A nanobody against a colicin D immunity protein domain

How does a binder grip a surface where acidic side chains lie among greasy ones? Helices and loops on this target set aspartates and glutamates beside leucines, prolines and tyrosines, so a partner must cover nonpolar patches without stranding nearby charges. The target is a colicin D immunity protein domain-containing protein from Actinomycetes. Every structure and binding verdict here comes from computation, not experiment.

Target sequence: MYDQRLLAAAQRILDGDDSANAVSALEGVLLDDYPDDERFDDLLEAVTLYAPGMRSPYIGRAEIRDAVRQALNAVDPDQ

Starting nanobody: QVKLQESGGGLVQPGESLTLSCAVSVRRLIPVIMGWYRQAPGKQREMVASINILGETEYLDSVKGRFTVSRDNTKNTVKLQMNSLKPEDTAIYYCNARSRRLGEFEDYWGQGTQVTVSS

Predicted structure:
């Protein structure tokens, strides 16, 4: 079962809004609601690294969408 | 707030080694780049070594082959192994961490640790 705020912020990105504001909103949810939850370590790293157009080690739009997708799969209550 | 704690400085003879260590003690900070800078009397602060979250490194030309930077991403620590030390390596060494938080680039500095190589 997903937290409502987490799902909304993540789905916004999956729906195509990978703006700085959208990614920062997701980061805010992770910091506020999941500060010690290791399930989101990879996602928190990805949002920290998200800067499209910048060179390594920063990541772009495809990578942030993949990280969000992976994080939602990891919190599926049926797994 | 972010707190960087350096250790390992001291007085050594030429040719000896030192290991500097630095830990970032801010909860949930993910340093994208960590590194070491130094400042000798009368000179500007200069980058000595850096290492990013993927383990890619950069070095000041005059320390290549003598200094090795490494990091532990689990503990957010960075170390500088300094071998074959020379008097010209004498300086205050500063730990640095660079990150992003809520869309902002942030840059954090330690207090500095003195390294003195006698001539």
């Amino acid at each position: 079962m997903y937290d409502q705020r987490l799902l909304a912020a993540a789905q916004r990105i999956l729906d195509g809004d990978d703006s700085a504001n959208a990614v920062s909103a997701l980061e805010g949810v992770l910091l506020d609601d999941y500060p010690d939850d290791e399930r989101f370590d990879d996602l928190l790293e990805a949002v920290t690294l998200y800067a499209p157009g910048m060179r390594s080690p920063y990541i772009g739009r495809a990578e942030i969408r993949d990280a969000v997708r992976q994080a939602l799969n990891a919190v599926d209550p049926d797994q | 707030q972010v707190k960087l704690q350096e250790s390992g400085g001291g007085l050594v003879q030429p040719g000896e080694s030192l290991t500097l260590s630095c830990a970032v003690s801010v909860r949930r900070l993910i340093p994208v780049i960590m590194g070491w800078y130094r400042q000798a009397p009368g000179k500007q602060r200069e980058m000595v070594a850096s290492i990013n979250i993927l383990g890619e490194t950069e070095y000041l030309d005059s320390v290549k082959g003598r200094f090795t930077v490494s990091r532990d991403n689990t503990k957010n620590t960075v170390k500088l192994q300094m071998n074959s030390l020379k008097p010209e390596d004498t300086a205050i060494y500063y730990c640095n961490a660079r990150s992003r938080r809520l869309g902002e680039f942030e840059d954090y500095w330690g207090q500095g640790t003195q390294v003195t190589v006698s001539s």

Numbering runs sequentially along each chain rather than following an antibody scheme. All substitutions are in the nanobody, and each variant is built on and compared with the best design so far.

Q: Binder R101, in CDR3, only grazes target E27. Is R101→I an improvement?

A: No, it is a predicted step backward. Isoleucine grazes E27 too, so contacts do not explain the loss. A positive charge may help near this acidic surface.

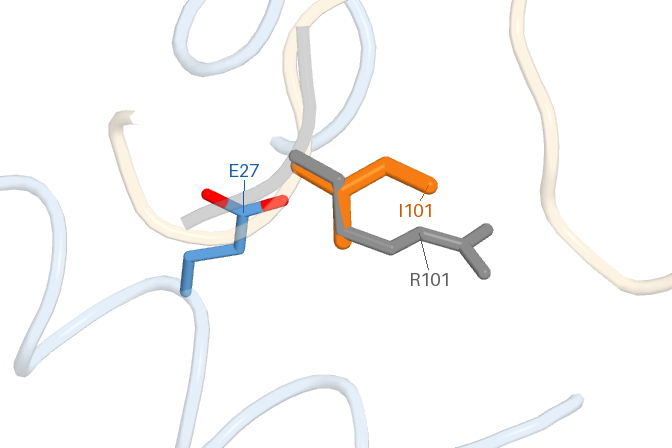
R101→I beside target E27, with the old side chain gray, the new one orange and target residues blue. Dashes in these pictures mark polar contacts in a single prediction; the text counts only contacts that most of the models share.

Q: Binder V32, in CDR1, rests against target L49, P57 and Y58. What is the impact of V32→T/R101→T?

A: Strongly negative, by prediction, with no reliable binding pose. A hydroxyl may suit that nonpolar patch poorly, but the charge at 101 also disappears, so the causes cannot be separated.

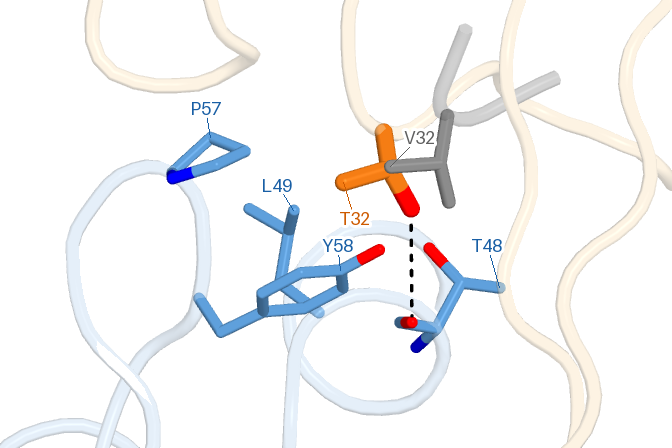
V32→T near target T48, L49, P57 and Y58.

Q: Binder R100, in CDR3, hydrogen-bonds to the backbone of target Y50 and leans on Y58. Does binding survive R100→L intact?

A: No, predicted binding weakens sharply, and the nanobody's placement becomes uncertain. Leucine's side chain cannot donate a hydrogen bond, a likely cause.

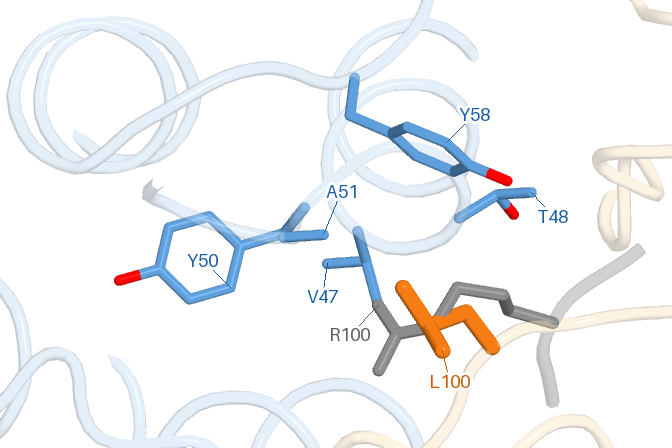
R100→L near target T48, Y50 and Y58.

Q: Binder S99, in CDR3, just brushes target T48. Should S99→T go into affinity maturation?

A: It is optional; modelled binding seems unaffected, and serine stays. Threonine also only brushes T48, so its extra methyl apparently adds little.

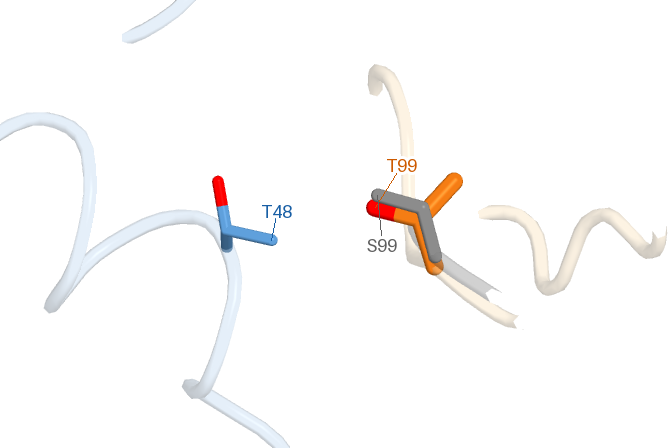
S99→T beside target T48.

Q: In CDR1, binder R28 forms a salt bridge with target D41, hydrogen-bonds to the P35 backbone and lies against P35 and L44. Binder I30 covers target L44, E45 and T48. Is R28→Y/I30→V cause for worry?

A: Yes, binding is predicted to worsen. Tyrosine contacts target L31 and L44, valine reaches only E45, and binder R27 picks up target E38. Both the lost polar bonds and the reduced packing at 30 could matter.

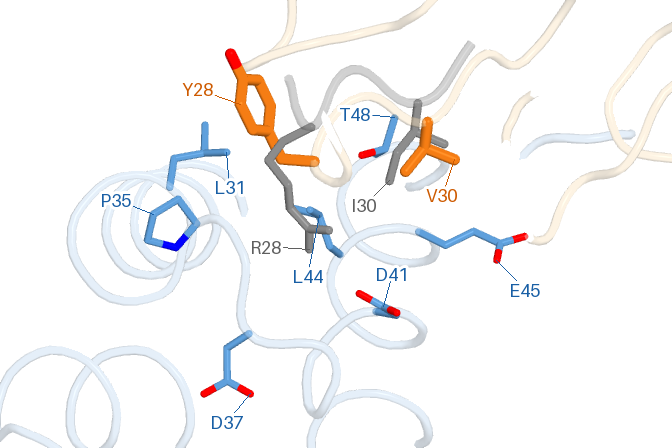
R28→Y/I30→V near target L31, P35, D41, L44, E45 and T48.

Q: Binder L102, in CDR3, sits against target E27 and L31 and hydrogen-bonds to E27 through its backbone, while binder S99 brushes target T48. Does S99→G/L102→N improve on the best design so far?

A: No, it is a large computed step backward, without a dependable pose. Glycine may loosen the loop, and asparagine may cover the target's leucine poorly; neither is tested alone.

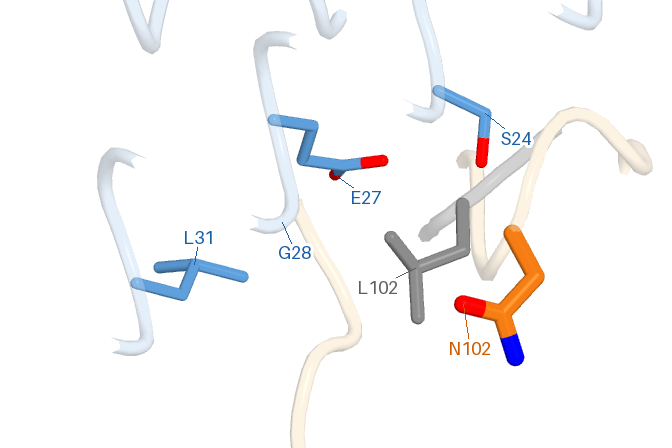
L102→N near target S24, E27, G28 and L31.

Q: How does R100→Y, replacing the arginine that meets the target's Y50 backbone and Y58, affect binding?

A: Very negatively, the prediction says, and no trustworthy pose emerges. Tyrosine can donate a hydrogen bond, but its rigid ring probably cannot reproduce arginine's reach and charge.

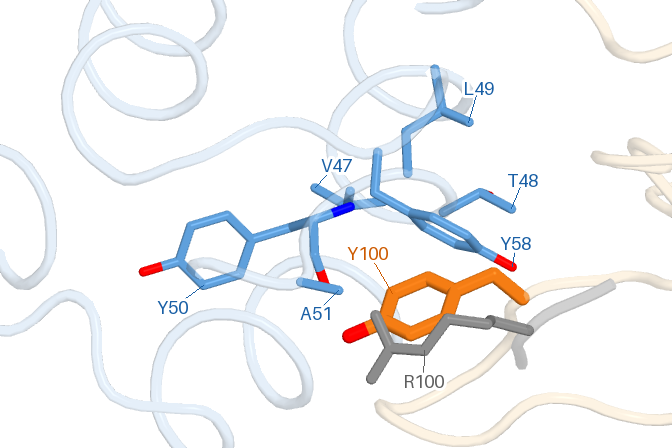
R100→Y overlaid on the earlier design's pose, near target T48, Y50 and Y58.

Q: Binder I30 lies on target L44, E45 and T48, and binder R101 grazes target E27. Does binding survive I30→L/R101→N intact?

A: No, it is expected to weaken greatly, with no settled pose. Leucine's different branching may fit the helix poorly, though losing R101 could account for some or all of the drop.

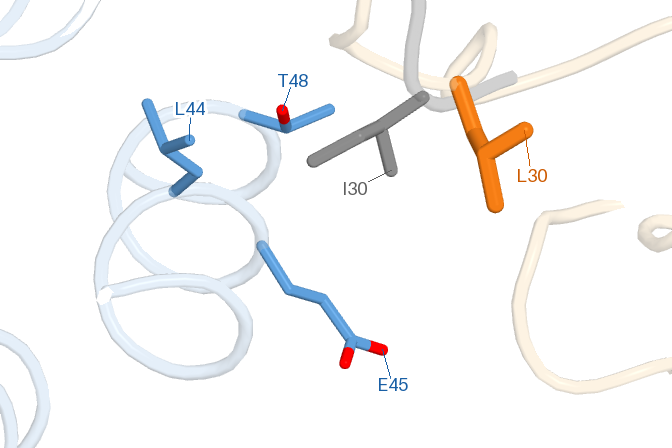
I30→L near target L44, E45 and T48.

Q: Binder L54, in CDR2, rests on target P57. Does L54→F belong in affinity maturation?

A: It is optional, as predicted binding is about level, and leucine stays. Phenylalanine also rests on P57. Binder I53 loses that proline, while the backbone of binder G103 gains a hydrogen bond to target S24. Extra bulk apparently brings no net benefit.

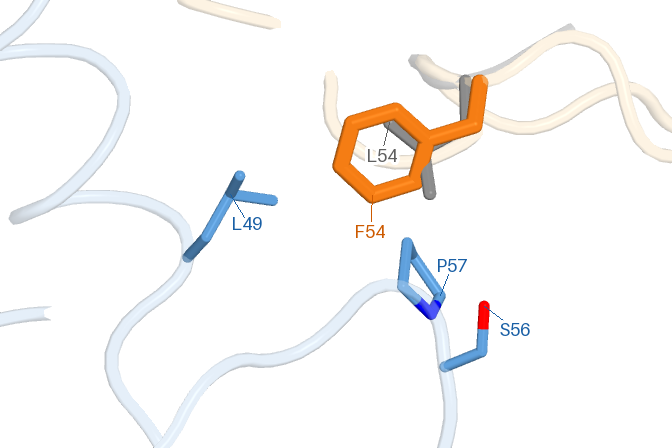
L54→F near target L49, S56 and P57.

Q: Binder R28 engages target P35, D41 and L44. Should R28→F be a concern?

A: Yes, binding is predicted to worsen greatly, and no convincing pose remains. Phenylalanine offers neither charge nor a side-chain hydrogen bond, suggesting that packing alone is insufficient. Why the earlier tyrosine-containing variant suffers less is unclear.

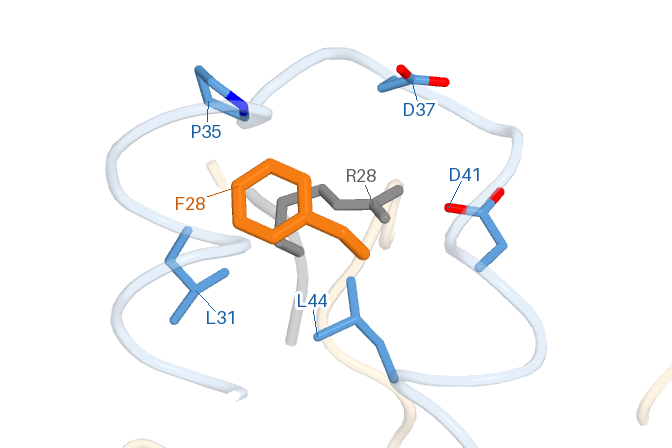
R28→F near target P35, D41 and L44.

Q: Binder P31, in CDR1, makes no steady contact with the target. Is P31→L an improvement?

A: Yes, a predicted improvement, and this becomes the best design so far. The new leucine has no steady contact either, but binder R101 now packs against the target's L31. The effect seems indirect, perhaps because removing proline lets the loops settle differently.

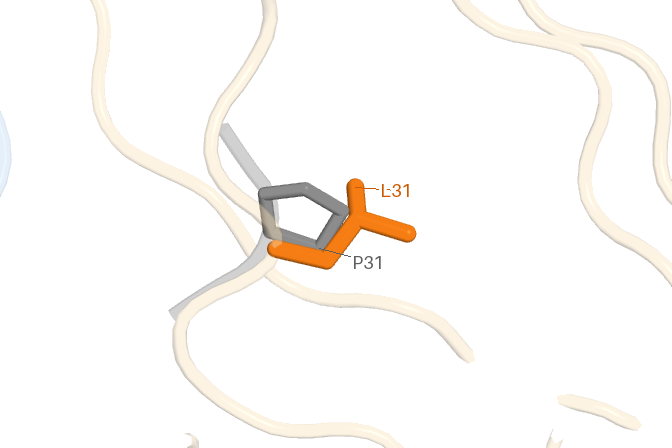
P31→L, with no target residue close enough to be drawn.

Q: Binder R28 now hydrogen-bonds to the backbone of target Y34 and P35, pairs with D41 and touches L44. What is the impact of R28→N?

A: Strongly negative, most likely; the model cannot place the nanobody with confidence. Asparagine is polar but short and neutral, so it probably cannot span these partners.

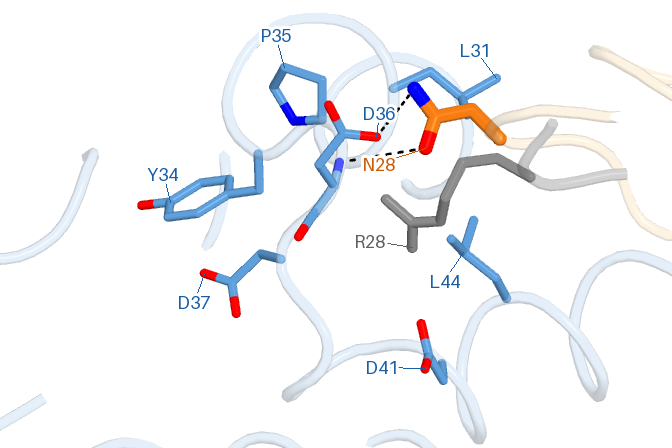
R28→N near target Y34, P35, D41 and L44.

Q: Binder V32 currently contacts target L49 and Y58. Does binding survive V32→L intact?

A: No, computed binding falls steeply and the pose is unreliable. Leucine is still nonpolar, which points to shape: it branches one carbon farther from the backbone than valine.

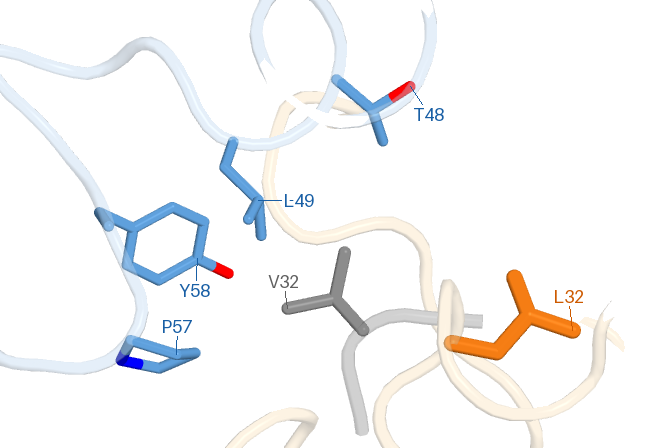
V32→L overlaid on the earlier design's pose, near target T48, L49, P57 and Y58.

Q: Binder I33, in CDR1, skims target Y58, and binder L54 rests on target P57. Should I33→Y/L54→N go into affinity maturation?

A: Yes, the pair boosts predicted binding and is carried forward. Tyrosine lightly touches P57 and Y58, while asparagine keeps P57 and adds a hydrogen bond to target S56. Binder I53 gains contact with target L49, and binder R100 packs on target T48 and bonds to its backbone, though binder F105 loses target M54. The added hydrogen bonds plausibly help, but neither substitution can be credited alone.

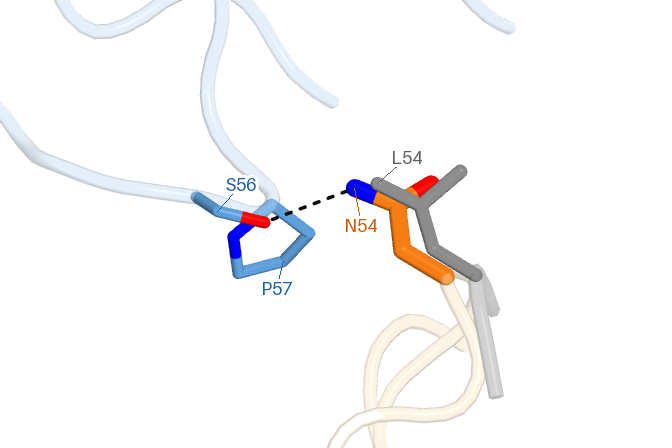
L54→N near target S56 and P57.

Q: Binder R28 now bonds to the backbone of target Y34, P35 and D37, retains its D41 salt bridge and packs against P35 and L44. Is R28→D a worry?

A: Yes, binding is predicted to be far worse, with no credible pose. Aspartate probably faces repulsion from the target's acidic residues, and it cannot donate arginine's hydrogen bonds.

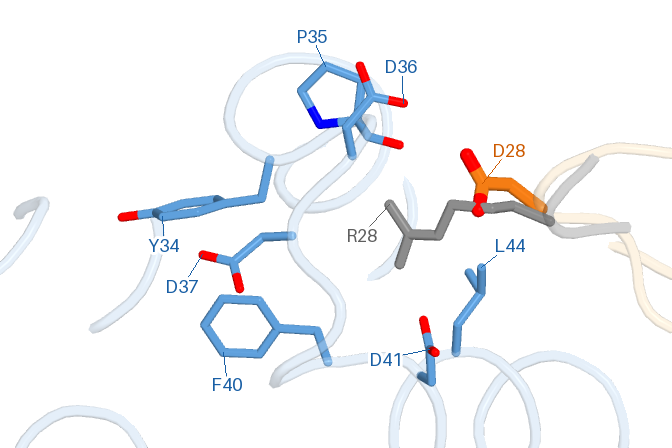
R28→D overlaid on the earlier design's pose, near target Y34, P35, D37 and D41.

Q: Binder V32 touches target L49 and Y58, and binder E56, in CDR2, hydrogen-bonds to target S56. Is V32→F/E56→Q an improvement?

A: No, it is a large predicted setback, leaving the pose in doubt. The ring may crowd the patch, and glutamine may accept serine's hydrogen bond less well; their shares are unknown.

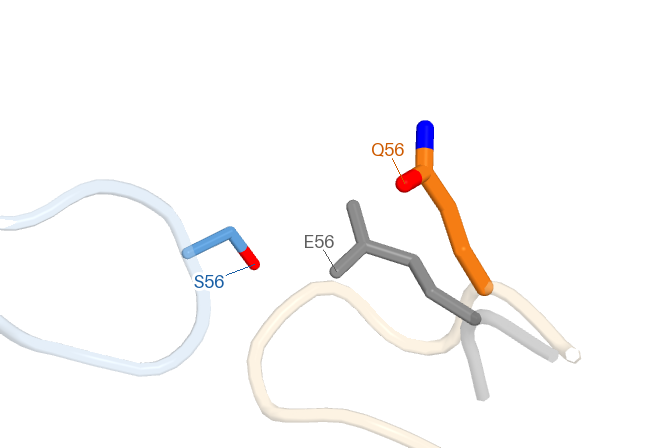
E56→Q overlaid on the earlier design's pose, beside target S56.

Q: What impact does V32→I have, where binder valine meets target L49 and Y58?

A: A positive one, by prediction, and it is kept. Isoleucine holds both contacts and adds target T48. It preserves valine's branching next to the backbone, which leucine lacks, and its extra carbon probably fills spare room.

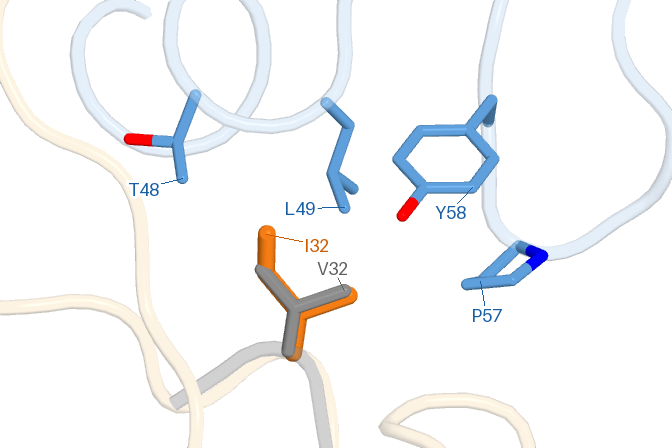
V32→I near target T48, L49, P57 and Y58.

Q: Binder Y33 now packs against target P57. Does binding survive Y33→P intact?

A: No, modelled binding weakens greatly. Proline makes no steady target contact, and binder R100 loses its hydrogen bond to the target's T48 backbone. Besides removing the aromatic ring, proline may distort the binder's backbone.

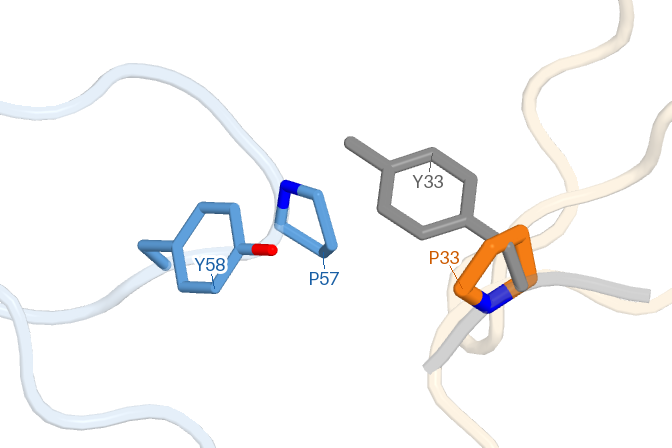
Y33→P near target P57 and Y58.

The best design overall carries P31→L/V32→I/I33→Y/L54→N. It is predicted to bind far better than the starting nanobody, with a confidently modelled interface.

Final sequence: QVKLQESGGGLVQPGESLTLSCAVSVRRLILIYMGWYRQAPGKQREMVASININGETEYLDSVKGRFTVSRDNTKNTVKLQMNSLKPEDTAIYYCNARSRRLGEFEDYWGQGTQVTVSS

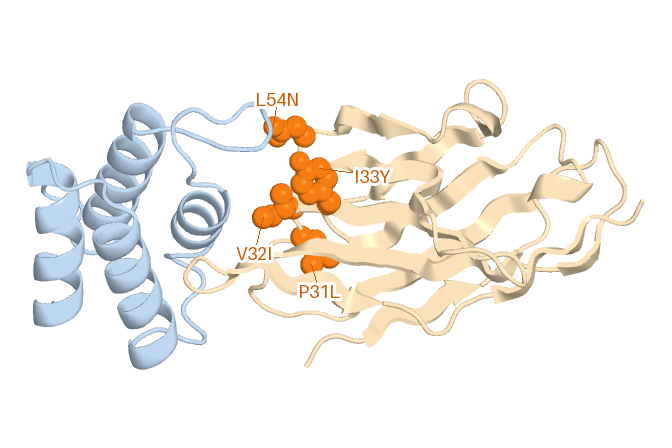
The final complex, with the target pale blue, the binder pale orange and side chains that differ from the start as orange spheres.

The predictions favor arginines at the site's polar points: binder R28 against target D41, R100 at the target's T48 and Y50 backbone, and R101, which in the final model forms a salt bridge with target E27. Binder R27 also pairs with target D36, though it is never varied.

For the target's T48, L49 and Y58 patch, they favor a nonpolar side chain branched next to the backbone at binder position 32, with isoleucine the best tried. Leucine is preferred to proline at binder 31, and binder Y33 with N54 suits target S56 and P57. Binder I30, E56 and L102 are reasonable to retain, although they are changed only in combinations.

The predictions argue against removing the arginines at binder 28, 100 and 101, placing leucine at 32, or placing proline at 33. Threonine at 99 and phenylalanine at 54 offer no expected gain.